How can a binder grip a largely helical surface where greasy side chains lie among charged and polar ones? Burying hydrocarbon is generally favorable, but a polar group stripped of water needs a new partner. The target here is a PqqD family protein from a Methanophagales archaeon, and the binder is a nanobody. All structures and changes in binding below are predictions, not measurements.

Target: MAEVINKKGELAKNQDGTVVLVNEKEQAFQADEPIIAIWQMCDGTRTKEDISTIVIEQTSMTTEDAEKLVSDIIGKLKEVELVT

Starting nanobody: QVQLQESGGGLVQPGGSLRLSCAASGFGPRFLTFGWFRQAPGKEREFVAASSWSGRRTNYADSVKGRFTISTDNAKNTVYLQMNSLNSGDTAVYYCAALPGLLLDAGTEEEYLYWGQGTQVTVSS

Co-folded model of the target and the binder:
Amino acid sequence: MAEVINKKGELAKNQDGTVVLVNEKEQAFQADEPIIAIWQMCDGTRTKEDISTIVIEQTSMTTEDAEKLVSDIIGKLKEVELVT
Amino acid sequence: QVQLQESGGGLVQPGGSLRLSCAASGFGPRFLTFGWFRQAPGKEREFVAASSWSGRRTNYADSVKGRFTISTDNAKNTVYLQMNSLNSGDTAVYYCAALPGLLLDAGTEEEYLYWGQGTQVTVSS
């Protein structure tokens, strides 16, 4: 049974232009564009597989590379409580 | 961080055409949504068009549909805005913008994180 992924926290931009994701414990994590893009797709309607399909379609990555990237990023986001 | 540089603005007669370019540099452009916004004197900046990096998803403001085309050249990391059938209402500073995202869910300028300096387009009779 595939579970959908729900993002938590907020995106913020520091005065120096640095972009961070802030979890509900007010801990800030610097994030690059792939992390932010995947985090934004976690809207409670998409599984990890759904997200991987979008990444393949929109970035032209191989299936293998996209699935690894998405899995790694989702895992990191779970560790820092930016998704459930 | 992503940096954006517009070019191609200028003076054009009504009914004419102009092509704007936006060169993107920095890491990860394939994970970006690109947008064009414009601001006429004394008005708020408004959405014009957006495209995913792949070009497979696009969106246009109603006022430009059928006249403007957004496109991408991924080898050059460049986004274009082809503007046809220009009229005086199109006179504005045009801004290239980008945000991390693969879905064109919104054209709201608050969602865009990276902005170019703008290029002036003037349509005069």
């Amino acid at each position: 049974m595939a579970e959908v992924i729900n993002k938590k926290g907020e995106l913020a931009k520091n005065q120096d232009g640095t972009v961070v994701l802030v979890n509900e414990k007010e801990q800030a994590f610097q994030a690059d564009e792939p992390i932010i893009a995947i985090w934004q797709m976690c809207d409670g309607t998409r599984t990890k597989e759904d997200i991987s399909t979008i990444v393949i379609e929109q970035t032209s990555m191989t299936t293998e590379d996209a699935e690894k990237l998405v899995s790694d990023i989702i895992g990191k986001l779970k560790e820092v409580e930016l998704v459930t | 961080q992503v940096q954006l540089q517009e070019s191609g603005g200028g003076l054009v007669q009504p009914g004419g055409s102009l092509r704007l370019s936006c060169a993107a540099s920095g890491f990860g452009p394939r994970f970006l949504t690109f947008g064009w916004f414009r601001q006429a004197p004394g008005k708020e900046r408004e959405f014009v068009a957006a495209s995913s990096w792949s070009g497979r998803r696009t969106n246009y403001a109603d006022s430009v549909k059928g006249r403007f085309t957004i496109s991408t050249d991924n080898a050059k990391n460049t986004v274009y805005l082809q503007m046809n059938s220009l009229n005086s209402g199109d006179t504005a500073v045009y801004y290239c913008a980008a945000l991390p995202g693969l879905l064109l869910d919104a054209g709201t300028e608050e969602e865009y994180l990276y902005w170019g300096q703008g290029t002036q387009v003037t349509v005069s009779s």

Numbering runs sequentially along each chain, rather than by an antibody scheme. Each mutation is made in the incumbent, the best nanobody so far.

## Mutant 1: L102Q

Problem: Is L102Q, in CDR3, predicted to weaken or strengthen binding?

Solution: Weaken it. Leucine lies against target I54, V55, Q58 and T59, while glutamine keeps only I54. Hydrogen bonds rearrange nearby, but a polar amide probably suits this partly greasy patch poorly. The starting design stays.

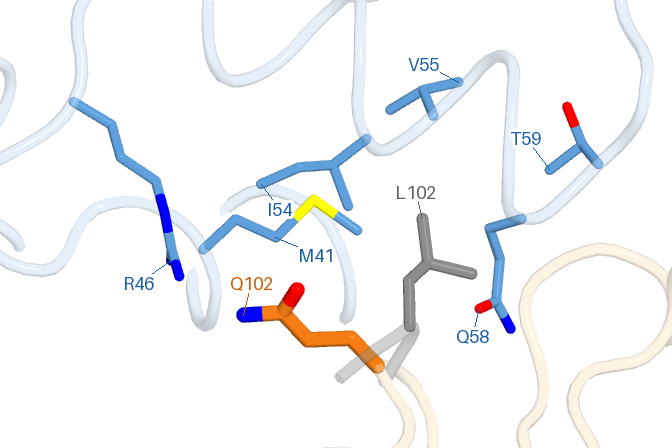
L102Q near target I54, V55, Q58 and T59, with the old side chain gray, the new one orange and target residues blue. Each close-up shows one of several predicted models, with close polar atoms joined by dashes; the text counts only contacts that most of the models share.

## Mutant 2: S52T

Problem: Say whether S52T, in CDR2, raises predicted binding.

Solution: It does. Threonine keeps serine's hydrogen bond to target Q58 and also packs against that residue. The added methyl group plausibly accounts for the gain, though contacts shift elsewhere too. This mutant becomes the incumbent.

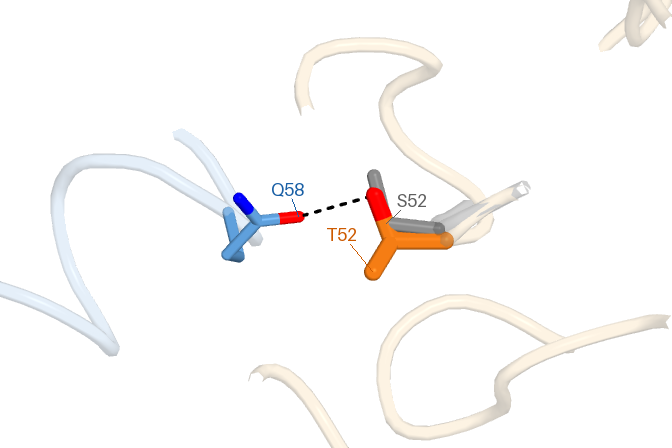
S52T beside target Q58.

## Mutant 3: F31Y

Problem: True or false: relative to the incumbent, F31Y in CDR1 is expected to favor binding.

Solution: False; it is expected to disfavor binding. Phenylalanine nestles among target E33, P34, A37, V55, T59 and L69. Tyrosine loses A37 and V55, suggesting that its hydroxyl keeps the ring from settling into this mostly nonpolar pocket. F31 stays.

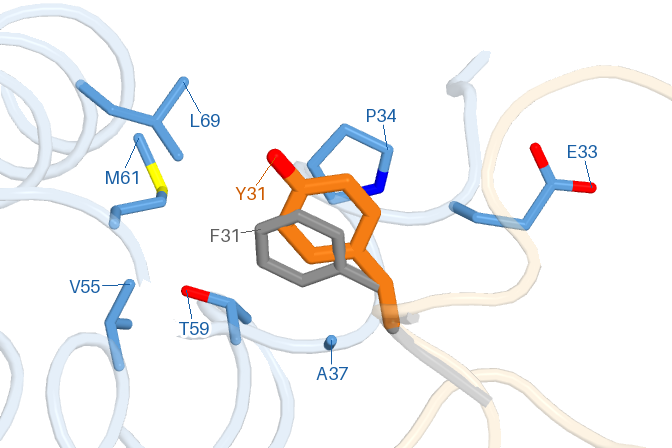
F31Y among target E33, P34, A37, V55, T59 and L69.

## Mutant 4: G28T

Problem: What does G28T, in CDR1, do to predicted affinity?

Solution: It leaves it essentially unchanged. Neither residue makes lasting contact with the target, so the added side chain seems to have nothing to grip. The incumbent stands.

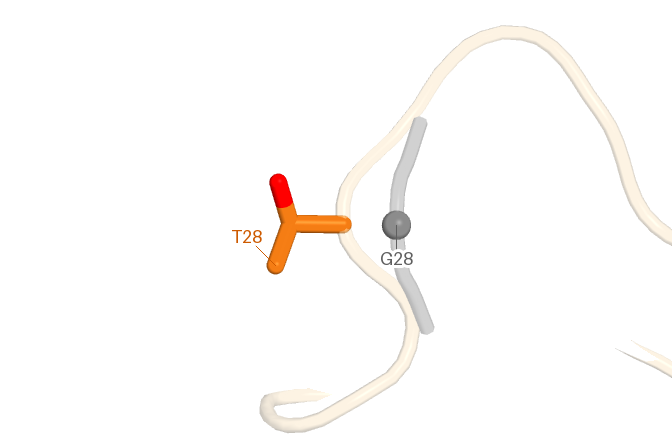
G28T, with no target residue close enough to draw.

## Mutant 5: P100I

Problem: Should P100I, in CDR3, be considered a predicted gain-of-binding variant?

Solution: No, modelled binding is neutral. Isoleucine covers target E33, I36 and A37 just as proline does, although some packing elsewhere slips. Another aliphatic side chain apparently serves about as well, and P100 is retained.

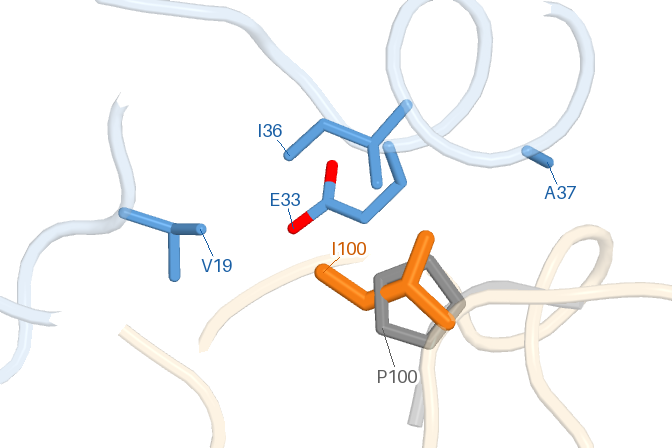
P100I against target E33, I36 and A37.

## Mutant 6: G101L

Problem: Does G101L, in CDR3, weaken or strengthen modelled binding?

Solution: It weakens it. Like glycine, leucine only grazes target A37 and Q40. Contacts come and go elsewhere, with binder L103 leaving target M41. Glycine may allow a loop shape that positions its neighbors, and it stays.

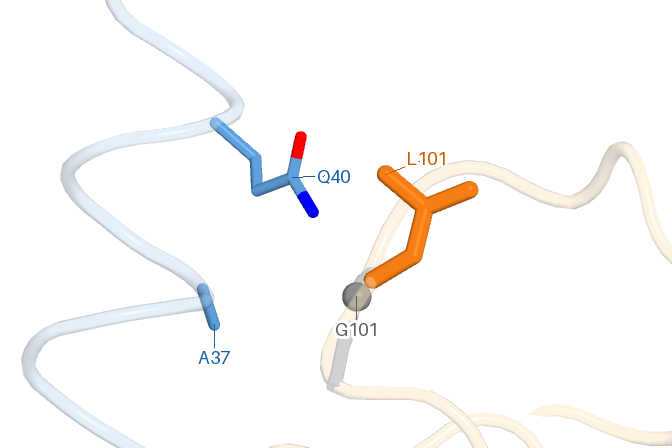
G101L near target A37 and Q40.

## Mutant 7: L113I

Problem: Say whether L113I, in CDR3, is predicted to raise binding.

Solution: It isn't; predicted binding is flat. Both isomers rest on the target's strand residues L11 and V19 and make a backbone hydrogen bond to its K13. Branching seems to matter little here, and the incumbent stands.

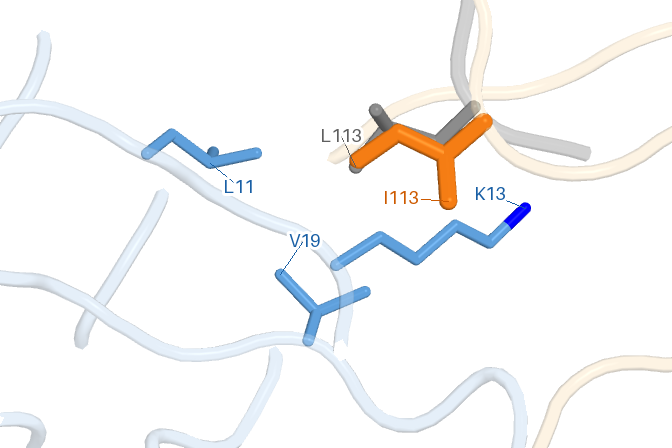
L113I beside target L11, K13 and V19.

## Mutant 8: P100H

Problem: True or false: P100H, in CDR3, would favor binding in the model.

Solution: False; computed binding falls. Histidine keeps target E33 and I36 but loses A37, and binder Y114 no longer hydrogen-bonds to E33. A polar aromatic ring probably fits less well than proline or isoleucine. The mutation is dropped.

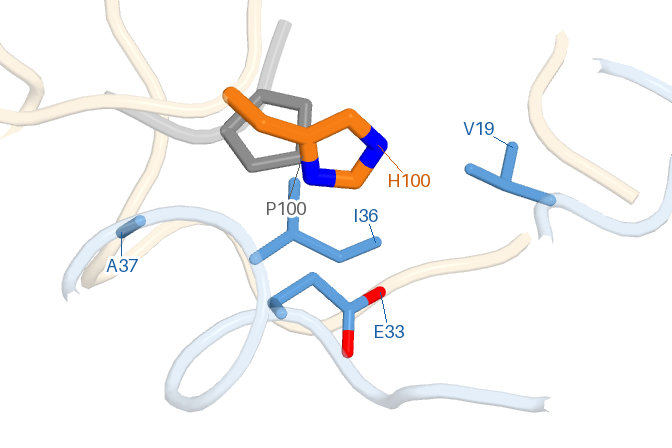
P100H near target E33, I36 and A37.

## Mutant 9: L102S

Problem: What does L102S, in CDR3, do to expected affinity?

Solution: It lowers it sharply. The incumbent's leucine covers target I54, V55 and Q58, whereas serine merely brushes Q58, and binder T52 loses its hydrogen bond there. Serine is polar like glutamine but also short, which may explain the larger loss. L102 stays.

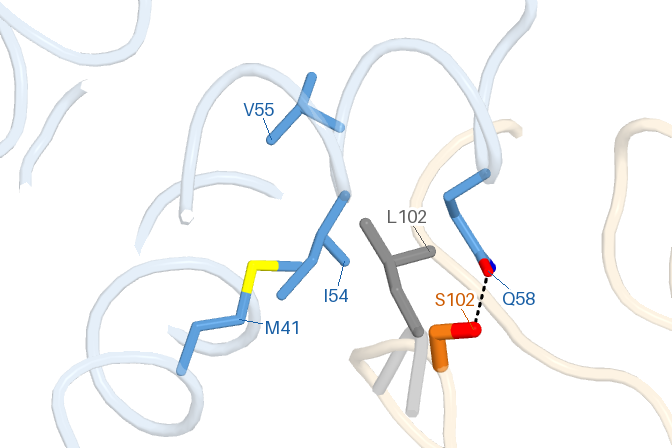
L102S near target I54, V55 and Q58.

## Mutant 10: S54T

Problem: Does S54T, in CDR2, count as a gain-of-binding variant in the model?

Solution: No, it is predicted to lose binding. Threonine packs against target Q58 and T59 but gives up serine's hydrogen bond to Q58. The methyl group may turn the hydroxyl away from its partner, a cost not seen at binder position 52. Serine stays.

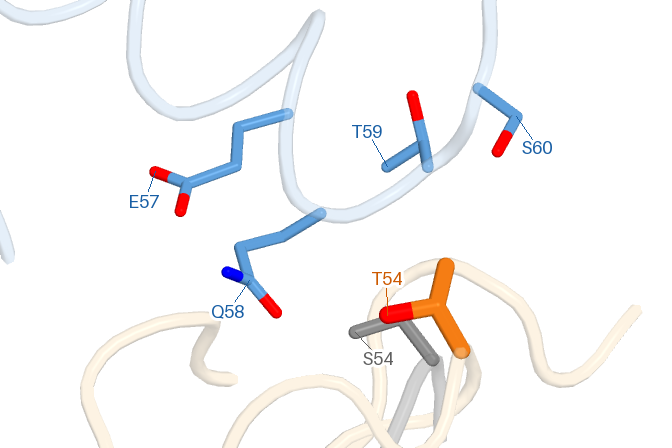
S54T beside target Q58 and T59.

## Mutant 11: L32K

Problem: Is L32K, in CDR1, expected to weaken or strengthen binding?

Solution: Weaken it. Leucine leans on target E33, but lysine forms no salt bridge with that glutamate, or any persistent target contact. Binder Y114 also loses its hydrogen bond to E33. The flexible, charged side chain may prefer water, and it is not kept.

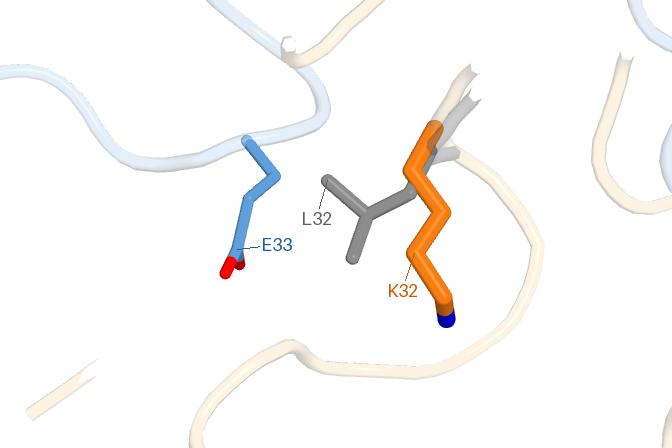
L32K near target E33.

## Mutant 12: F31L

Problem: Say whether F31L, in CDR1, raises computed binding.

Solution: It doesn't; predicted binding drops steeply. Leucine holds target P34 and T59 but lets go of E33, A37, V55 and L69. Alongside the tyrosine result, this suggests that the pocket needs a ring's breadth without a polar tip. F31 remains.

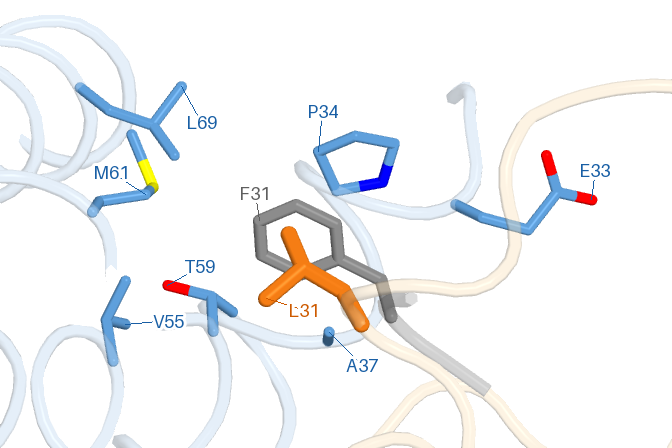
F31L among target E33, P34, A37, V55, T59 and L69.

## Mutant 13: R57F

Problem: True or false: R57F, in CDR2, is predicted to favor binding over the incumbent.

Solution: False; modelled binding is about the same. A salt bridge to target E57 gives way to packing on target Q58, which binder T52 now releases. Gains may offset losses, or the bridge may be worth little. The incumbent stands.

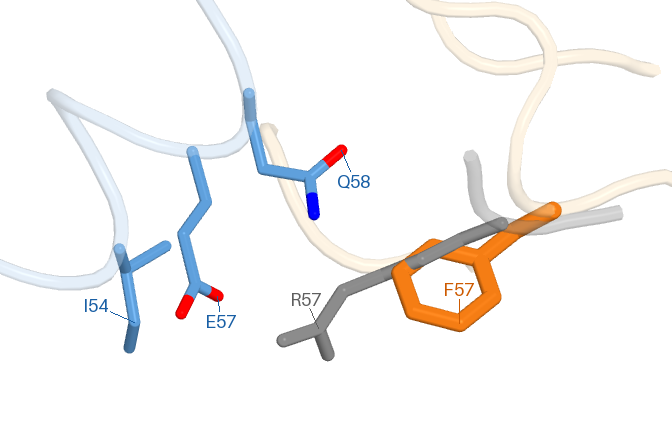
R57F near target E57 and Q58.

## Mutant 14: P100Y

Problem: What does P100Y, in CDR3, do to modelled affinity?

Solution: It lowers it greatly. Tyrosine keeps target E33 and I36 but loses A37, while binder L32 and Y114 lose contacts with E33. Isoleucine is tolerated, histidine hurts and the larger tyrosine hurts more, so aromatic bulk probably crowds this spot. Proline stays.

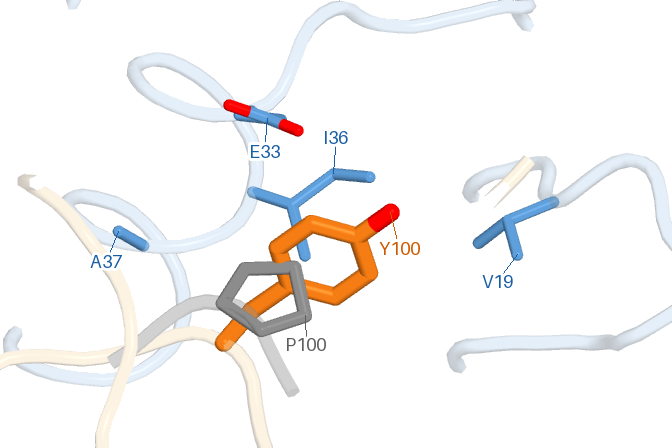
P100Y near target E33, I36 and A37.

## Mutant 15: P29S

Problem: Should P29S, in CDR1, be classed as a predicted gain-of-binding variant?

Solution: Yes, it gains binding in the model. Neither residue touches the target steadily, so direct contacts do not explain this. Binder R30 regains a hydrogen bond to the backbone of target T59, binder W53 packs on T59 again and binder R56 rests on target Q58. Other contacts vanish, including binder R57's salt bridge. Removing proline may let the loop settle better. This mutant, which also carries S52T, becomes the incumbent.

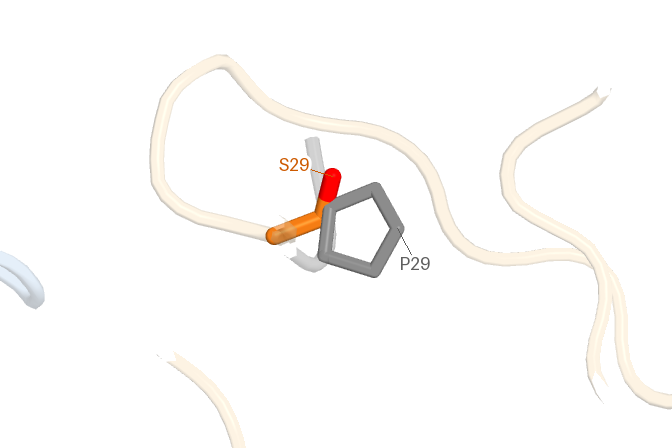
P29S, with no target residue near enough to show.

## Mutant 16: G28P

Problem: Does G28P, in CDR1, weaken or strengthen predicted binding?

Solution: It weakens it. Glycine now skims target E33 and P34, proline makes no stable contact, and binder R56 leaves target Q58. Since threonine was tolerated in the previous incumbent, proline's backbone restriction is a likelier cause than size. G28 stays.

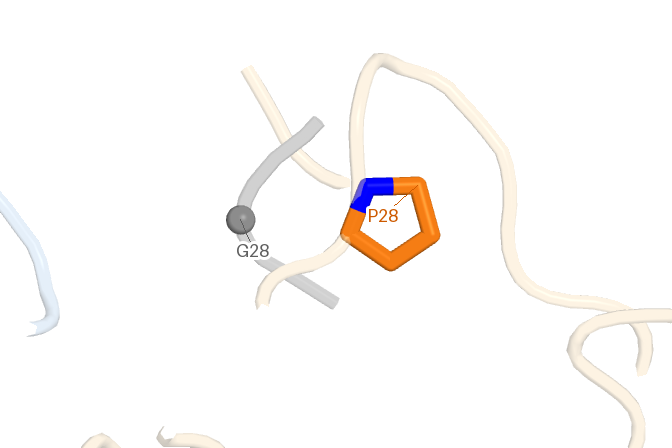
G28P, with the old binder laid onto the new pose and no target residue close enough to draw.

## Mutant 17: L103V

Problem: Say whether L103V, in CDR3, is expected to raise binding.

Solution: It isn't; it lowers predicted binding. Both side chains meet target M41 and I54, so the contacts alone give no clear reason. The shorter valine may fill the space less snugly. L103 is retained.

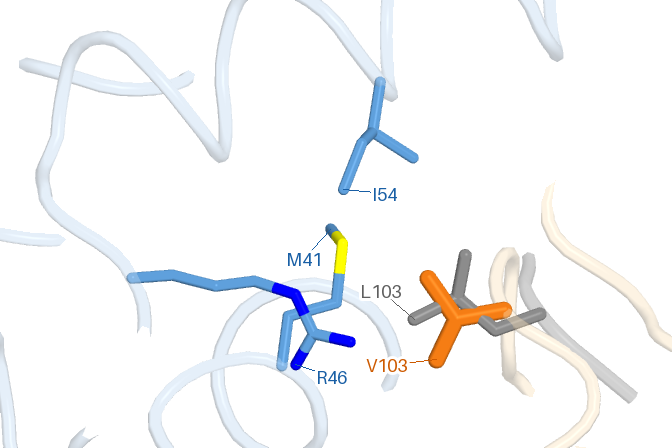
L103V beside target M41 and I54.

## What the target wants

The best design overall carries S52T and P29S. It is predicted to bind far better than the starting nanobody, with a confidently modelled interface.

Final nanobody: QVQLQESGGGLVQPGGSLRLSCAASGFGSRFLTFGWFRQAPGKEREFVAASTWSGRRTNYADSVKGRFTISTDNAKNTVYLQMNSLNSGDTAVYYCAALPGLLLDAGTEEEYLYWGQGTQVTVSS

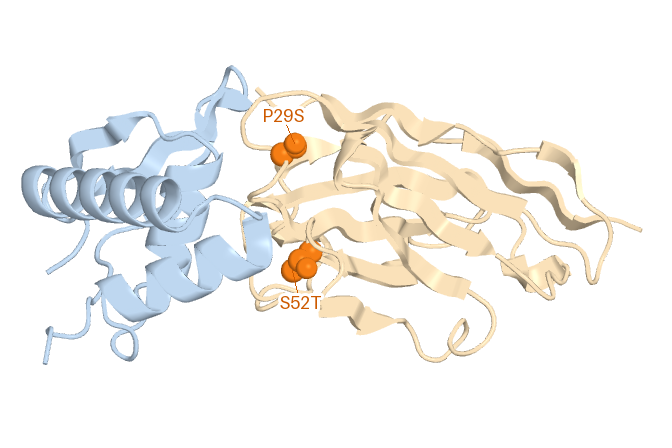
The final complex, with the target pale blue, the binder pale orange and side chains that differ from the start as orange spheres.

The predictions favor well-fitted nonpolar side chains against the target's helices. Binder position 31 wants phenylalanine in the pocket around target P34, A37, V55 and L69. Binder positions 102 and 103 want leucine over target M41, I54 and V55, and position 100 wants proline or isoleucine against target I36 and A37. At binder position 113, either leucine or isoleucine suits the target's strands.

Around this core, the predictions favor small hydroxyl side chains that hydrogen-bond to target Q58: threonine at binder position 52 and serine at 54. Binder L32 and Y114 hold target E33, while the salt bridge to target E57 appears dispensable. In the binder's loops, serine is favored over proline at 29, and glycine over leucine at 101.

The changes to avoid in the binder, as modelled, are polar residues at 102, aromatic rings at 100, tyrosine or leucine at 31, lysine at 32, threonine at 54, valine at 103 and proline at 28.